A lysine projected from a helix of the target, a Pseudomonadota anti-sigma factor antagonist, beside a patch of leucines and a loop bearing an arginine. The binder was a nanobody, numbered here sequentially along its chain. All structures and binding effects were computer predictions, not laboratory measurements.

Target: MNLTTETVDGKTVLRLGEPRLDAHNSGELKDFMLRLLEGGGRHLIVDLSPVSFIDSSGLGALLSGQKNAALRSGAFMLAGLQPRVHAMFELTRLHRVFEIYSTVEDALRGE

Starting nanobody: EVQLVESGGGVVQPGGSLRLSCVASRILFQFLDYAWYRQTPGNQRDWLATIDDEGTTKYADSVKGRFTVSRDNAKNTVYLQMNSLRPEDTALYYCRDEILDYWGQGTLVTVSS

In silico complex, binder last:
Amino acid sequence: MNLTTETVDGKTVLRLGEPRLDAHNSGELKDFMLRLLEGGGRHLIVDLSPVSFIDSSGLGALLSGQKNAALRSGAFMLAGLQPRVHAMFELTRLHRVFEIYSTVEDALRGE
Amino acid sequence: EVQLVESGGGVVQPGGSLRLSCVASRILFQFLDYAWYRQTPGNQRDWLATIDDEGTTKYADSVKGRFTVSRDNAKNTVYLQMNSLRPEDTALYYCRDEILDYWGQGTLVTVSS
Repeated sequence: MNLTTETVDGKTVLRLGEPRLDAHNSGELKDFMLRLLEGGGRHLIVDLSPVSFIDSSGLGALLSGQKNAALRSGAFMLAGLQPRVHAMFELTRLHRVFEIYSTVEDALRGE
Repeated sequence: EVQLVESGGGVVQPGGSLRLSCVASRILFQFLDYAWYRQTPGNQRDWLATIDDEGTTKYADSVKGRFTVSRDNAKNTVYLQMNSLRPEDTALYYCRDEILDYWGQGTLVTVSS
């Protein structure tokens, strides 16, 4: 899975370089986010702008990231949801659970 | 539409056992956390037990060793096994989705001789 990280103003921006977040790659994402948090990263912004499709396994991985950040008194933010992906969050009511921003820049300013 | 439905409540004698069930929505069930609460008239809901998506459990001191929470992801169901029941366990028992913050309608447990 193509994952890149960048530190901006003390926050970790994690970019998913894949068009799909599903059962084939969600476990790898979950493990990667946990390693970032265990390594001292406490403020994660997940850039979903490349992602055009997400399923329940992908949503589950993002929930795991949120839970693990919260356990460490950190923050977990999503940014750049494409309309179809945002609709999945609304259908599952997860849009109320996550801090969702239009862009990574908006998420960075919301600090 | 929120769908948490408790069942299995009833009347039992002191020392008896009951198993409560909470049937939830299939979507995301395996990724969500659930808890059991109970309430007597005029009081706040008391937390009893929590089970997370990985099966890790926590219990209130008042029920440790007597109550066991479990889940069956294939059936979208959370259980509360209640053993060694006492009259003070008489209450309306609620299931709660701890992530989405939804409650069931409750199932009544009455412990009396």

Each step altered the parent, the best nanobody so far. The first changed Phe29 to Ile, Leu32 to Tyr, Glu54 to Asp and Ile99 to Gln. Phe29 had no steady contact, Leu32 grazed target Leu63, Glu54 grazed target Lys30, and Ile99 lay against target Lys67 and Val97. Predicted affinity was lower, and the parent stayed. Tyr32 reached Leu94 and hydrogen-bonded to the target's Thr92 backbone, but the other three made no steady contacts, and the pose shifted.

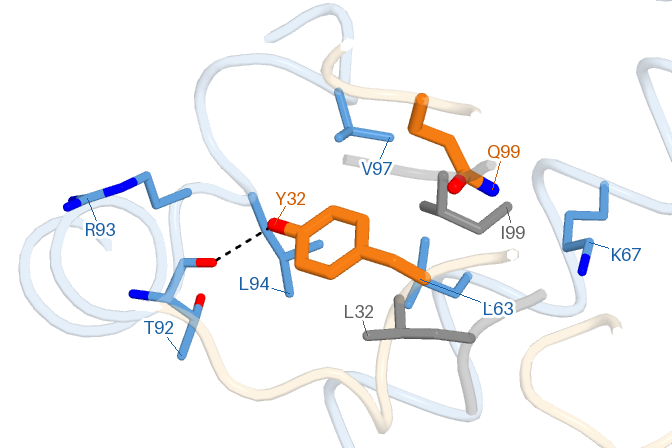
Leu32 to Tyr and Ile99 to Gln near target Leu63, Lys67 and Val97, with old side chains gray, new ones orange and target residues blue. In every panel, a dashed line is a polar contact in that particular model; the description keeps to bonds found in a majority of the models.

Next came Asp33 to Gln and Glu54 to Gln. Asp33 had formed a salt bridge with target Lys67, while Glu54 only brushed Lys30. The pair was predicted to be strongly deleterious and was dropped. No reliable pose emerged, perhaps because two negative charges had gone from near the target's lysines.

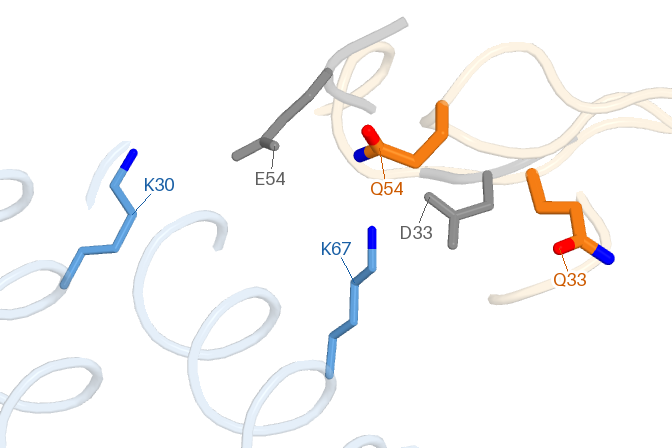
Asp33 to Gln and Glu54 to Gln, with target Lys30 and Lys67.

Asp33 to Leu was then paired with Leu100 to Phe, replacing that salt bridge and a side chain resting on target Arg93. This variant was expected to be a much weaker binder and was discarded. It could not be placed confidently; the lost charge was a plausible cause, though Phe100 may have contributed.

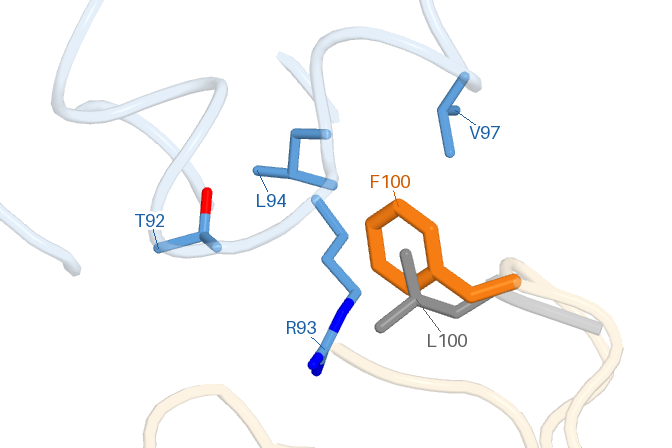
Leu100 to Phe, laid onto the parent's pose, near target Arg93 and Leu94.

Asp53, another salt-bridge partner of target Lys67, was changed to Leu alone. Predicted affinity was far lower, so Asp53 stayed. With no dependable pose, the reason was inferred: leucine is similar in size but cannot offset the lysine's charge.

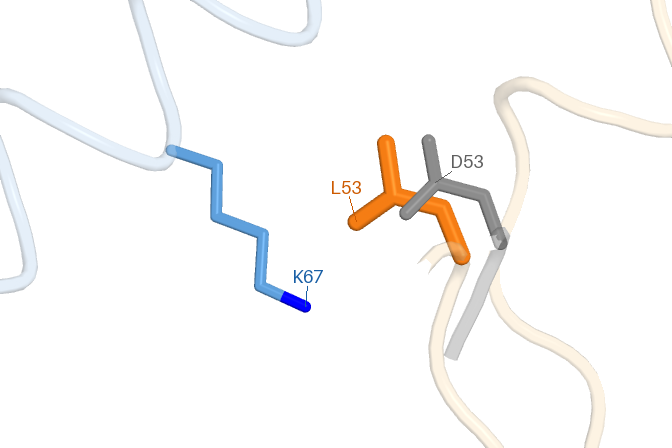
Asp53 to Leu, with target Lys67.

The following step combined Leu28 to Ile with Leu100 to Val. Leu28 had nestled among target Ser56, Leu59, Thr92 and Leu94, and Leu100 against Arg93. The combination was predicted to improve binding and became the parent. Both new residues kept those partners. Binder Arg26 gained a hydrogen bond to the Thr92 backbone, while binder Phe31 lost its backbone bond to Lys67.

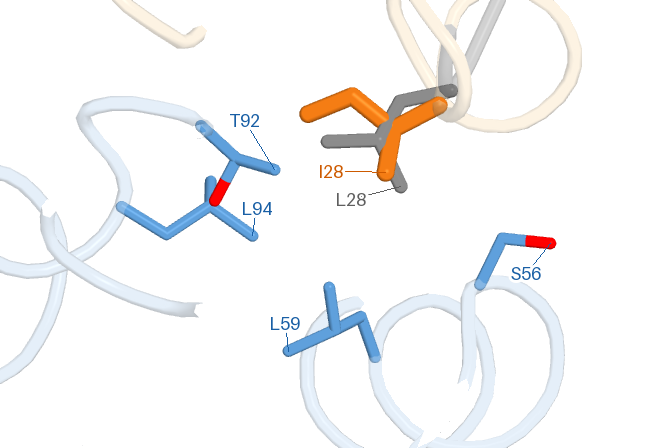
Leu28 to Ile among target Ser56, Leu59, Thr92 and Leu94.

Ile28 to Leu then reversed one substitution, amid the same four target residues. Predicted affinity was lower, and Ile28 was retained. Leucine touched the same partners, so contacts did not explain the difference. Isoleucine, which branches closer to the backbone, may have fitted more snugly.

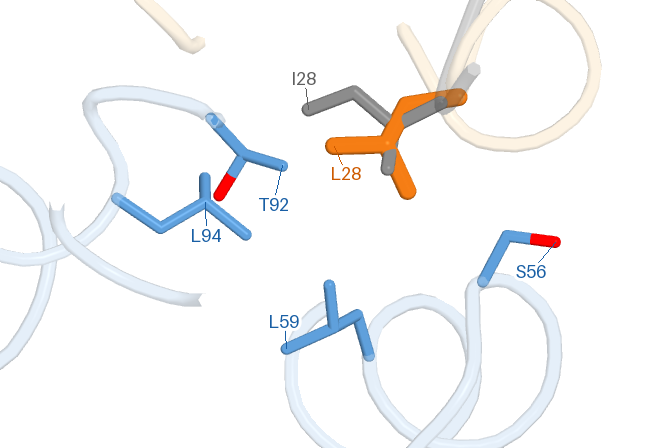
Ile28 to Leu among target Ser56, Leu59, Thr92 and Leu94.

Ile27 to Tyr, Ile28 to Val, Asp53 to Tyr and Ile99 to Phe came together. The old residues had met the target at Thr92, the patch around Leu59, Lys67 and Val97, respectively. The set was predicted to impair binding severely and was rejected. No trustworthy pose resulted. Losing Asp53 might have sufficed, given the earlier leucine there, but nothing was isolated.

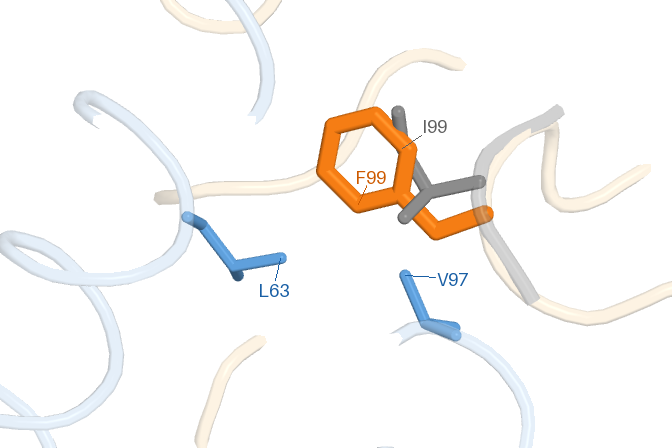
Ile99 to Phe, laid onto the parent's pose, near target Leu63 and Val97.

Val100, lying against target Arg93, was changed to Arg. This was predicted to be beneficial and was carried forward. Arg100 touched Arg93 and Leu94 and hydrogen-bonded to the Thr92 backbone. Its long stem and polar tip apparently outweighed both the nearby positive charge and the loss of three binder contacts: Arg26 and Ile27 with Thr92, and Ile28 with Leu59.

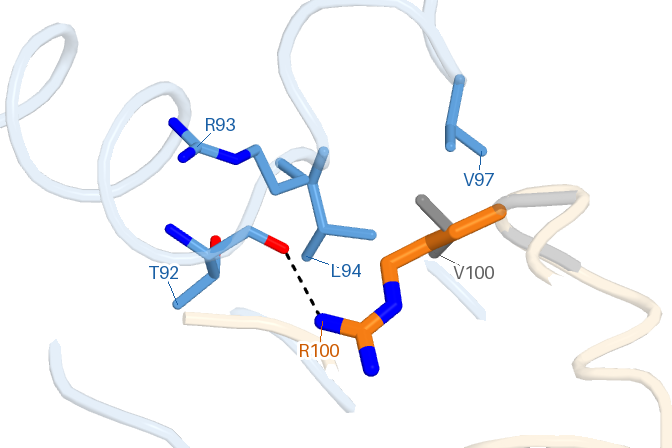
Val100 to Arg beside target Thr92, Arg93, Leu94 and Val97.

Ile28 to Leu was then combined with Arg100 to Gln. Ile28 had touched target Ser56, Thr92 and Leu94, while Arg100 held the Thr92–Leu94 stretch. Predicted affinity was much lower, and neither was kept. Gln100 preserved the hydrogen bond but left Arg93 and Leu94, and Leu28 also lost Leu94. Binder Phe31 and Ile99 each shed a contact too, suggesting looser packing overall.

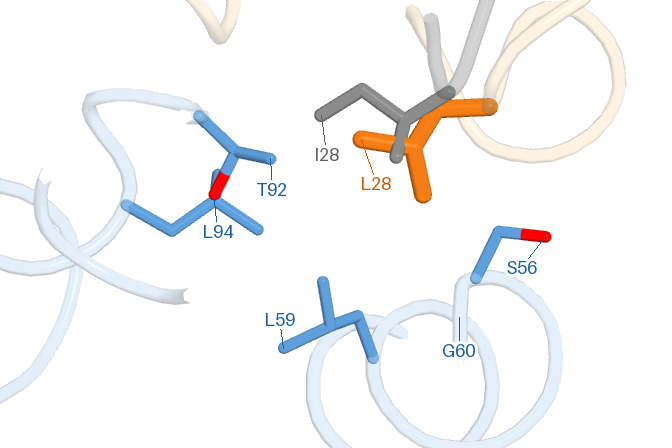
Ile28 to Leu near target Ser56, Leu59, Thr92 and Leu94.

Ile27 to Thr and Asp33 to Phe replaced a glancing contact with target Thr92 and a salt bridge with Lys67. The result was expected to be a weaker binder, leaving the parent unchanged. Thr27 still only grazed Thr92, and Phe33 leaned on Lys67. Binder Asp52 and Glu54 gained salt bridges to that lysine, possibly cushioning the loss.

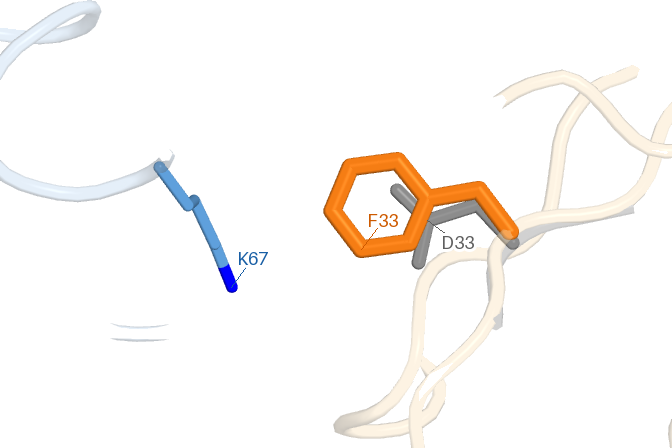
Asp33 to Phe, with target Lys67.

Another step made Leu32 to Trp, Asp33 to Asn, Arg100 to Ser and Tyr102 to Trp. The originals had respectively skimmed target Leu63, paired with Lys67, held the Thr92–Leu94 stretch and rested on Arg93. These substitutions were predicted to be highly deleterious and were abandoned. The pose was too uncertain to interpret, though a charge and a long anchoring side chain had both been removed.

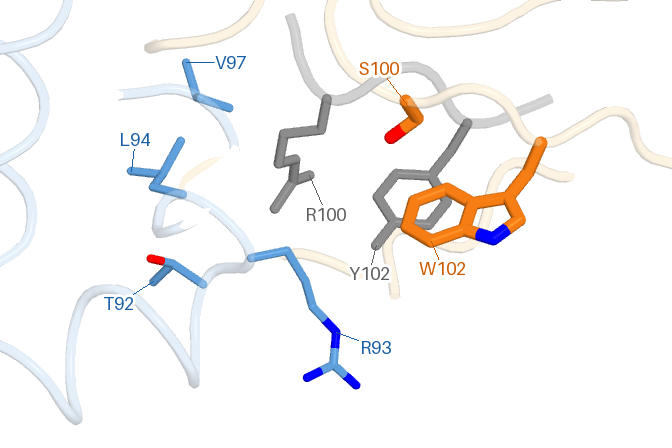
Arg100 to Ser and Tyr102 to Trp, laid onto the parent's pose, near target Thr92 and Arg93.

Ile27 to Leu, Leu32 to Ile, Ile99 to Leu and Arg100 to Tyr followed. Ile27 and Leu32 had brushed target Thr92 and Leu63, Ile99 touched Val97, and Arg100 bonded to Thr92. Predicted affinity was far lower, so the parent stood. Leu27 settled against Thr92, Leu99 added Leu63, and Tyr100 kept the bond while trading Leu94 for Val97. Ile32 lost contact, however, and binder Ile28 and Tyr102 left Ser56 and Arg93. These mixed changes identified no single cause.

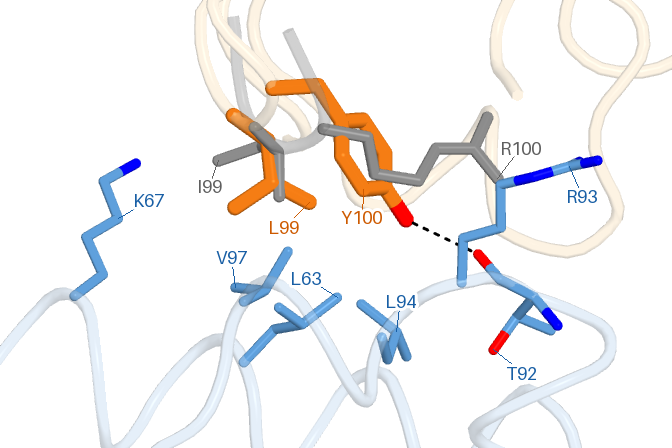
Arg100 to Tyr and Ile99 to Leu near target Leu63, Thr92, Arg93 and Val97.

Ile27 to Leu appeared again with Thr56 to Ile, Ile99 to Arg and Tyr102 to Phe. Ile27 had grazed target Thr92, binder Thr56 had no steady partner, and Ile99 and Tyr102 touched Val97 and Arg93. Predicted affinity was higher, and all four entered the parent. Arg99 lay along target Leu63, hydrogen-bonding to its backbone and to Gln66. Leu27 met Leu91 and Thr92, Phe102 kept Arg93, and Ile56 remained unengaged. Binder Ile28 regained Leu59, and Arg100 reached Val97. The broader interface probably helped, but credit could not be divided.

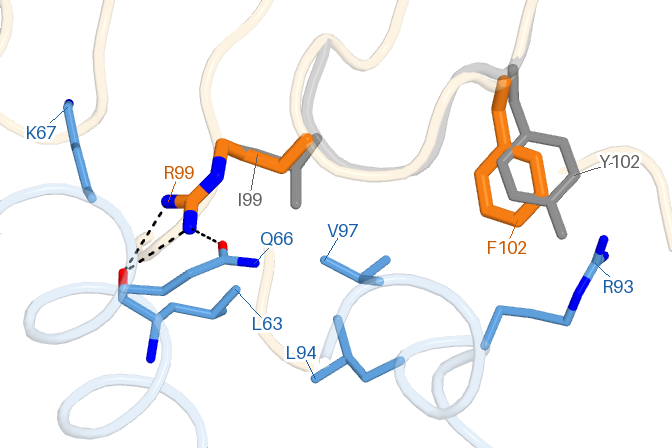
Ile99 to Arg and Tyr102 to Phe near target Leu63, Gln66 and Arg93.

Arg99 to Leu and Phe102 to Asp then altered the partners of target Leu63 and Gln66, and of Arg93. They were predicted to impair binding and were not adopted. Leu99 touched Leu63 and Val97 without hydrogen bonds. Asp102 formed a salt bridge with Arg93, but binder Arg100 lost Val97 and sat near Arg93's like charge. The new bridge apparently did not cover the losses.

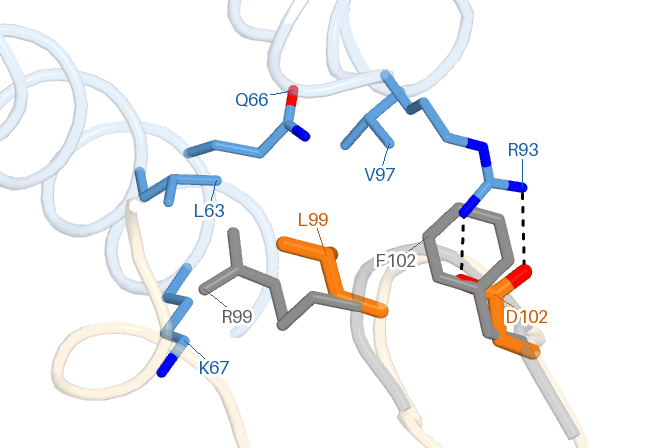
Arg99 to Leu and Phe102 to Asp near target Leu63, Gln66 and Arg93.

Arg100, bonded to the target's Thr92 backbone and touching Leu94 and Val97, was changed to Leu alone. A much weaker binder was expected, and arginine remained. Leu100 contacted Arg93, Leu94 and Val97 but lacked the hydrogen bond, suggesting that packing could not replace it.

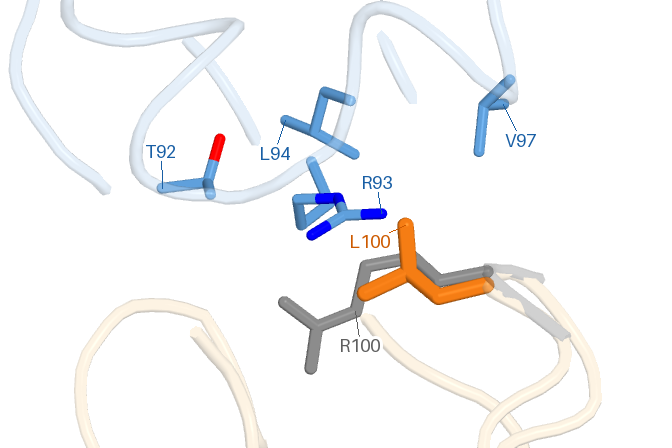
Arg100 to Leu beside target Thr92, Arg93, Leu94 and Val97.

Leu32 to Phe enlarged a side chain that only skimmed target Leu63. It was predicted to be strongly deleterious and was set aside. Phe32 pressed against Leu63 and Leu94, while binder Phe31 reached Leu63 and binder Asp101 made a backbone hydrogen bond to target Arg96. Yet the Asp33–Lys67 bridge broke, Leu27 left Thr92 and Phe31 left Ser57. The ring probably displaced its neighbors.

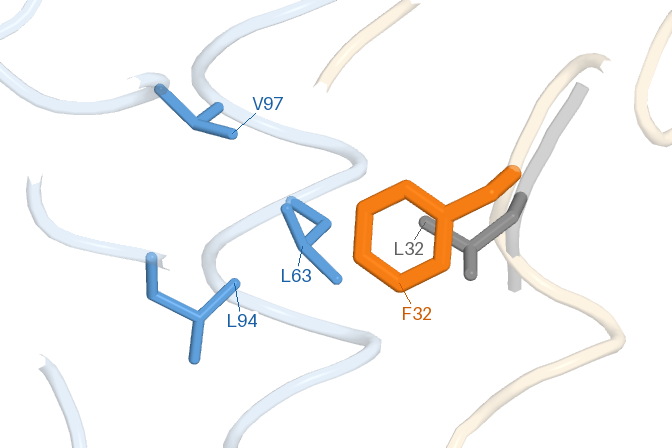
Leu32 to Phe near target Leu63, Leu94 and Val97.

Phe102, resting on target Arg93, was changed to Lys. Predicted affinity was lower, so Phe102 was kept. Lys102 put a positive charge near Arg93, and binder Ile28 lost Leu59. Repulsion and the missing ring were likely reasons.

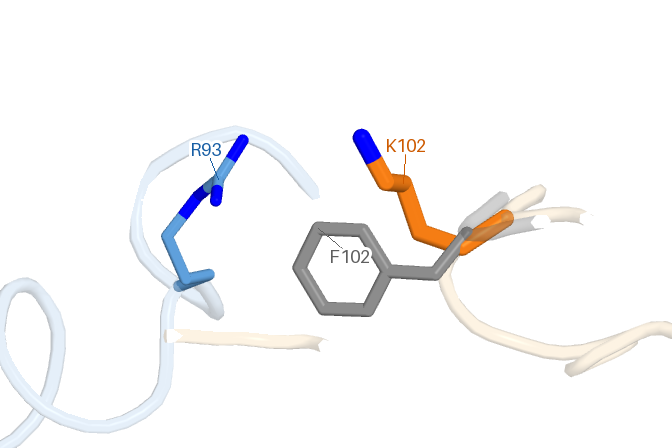
Phe102 to Lys, with target Arg93.

The best design carried Leu27, Ile28, Ile56, Arg99, Arg100 and Phe102. Its predicted affinity was far higher than the starting nanobody's, and its interface was modelled confidently.

Final nanobody: EVQLVESGGGVVQPGGSLRLSCVASRLIFQFLDYAWYRQTPGNQRDWLATIDDEGITKYADSVKGRFTVSRDNAKNTVYLQMNSLRPEDTALYYCRDERRDFWGQGTLVTVSS

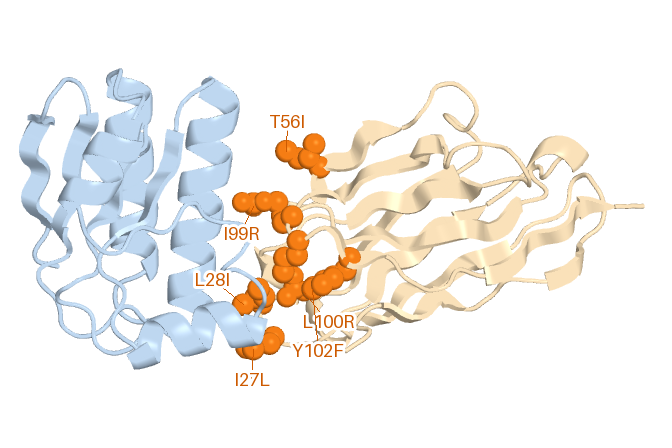
The final complex, with the target pale blue, the binder pale orange and side chains differing from the start as orange spheres.

The predictions favored acidic side chains around target Lys67, supplied by binder Asp33, Asp52 and Asp53. Every variant lacking Asp33 or Asp53 lost predicted affinity, although only Asp53 was tested alone. In CDR1, they favored hydrophobic packing: Leu27 against target Leu91 and Thr92, Ile28 rather than leucine in the Leu59–Leu94 patch, and the never-varied Phe31 against Ser57 and Gly60.

In CDR3, they favored long side chains that both packed and donated hydrogen bonds. Arg100 did so at the target's Thr92–Val97 loop and had direct support from single substitutions; Arg99, at Leu63 and Gln66, was tested only in combinations. An aromatic ring at binder position 102 suited target Arg93. The changes to avoid were removing the aspartates, adding bulk at position 32, shortening Arg100 and placing a positive charge at 102.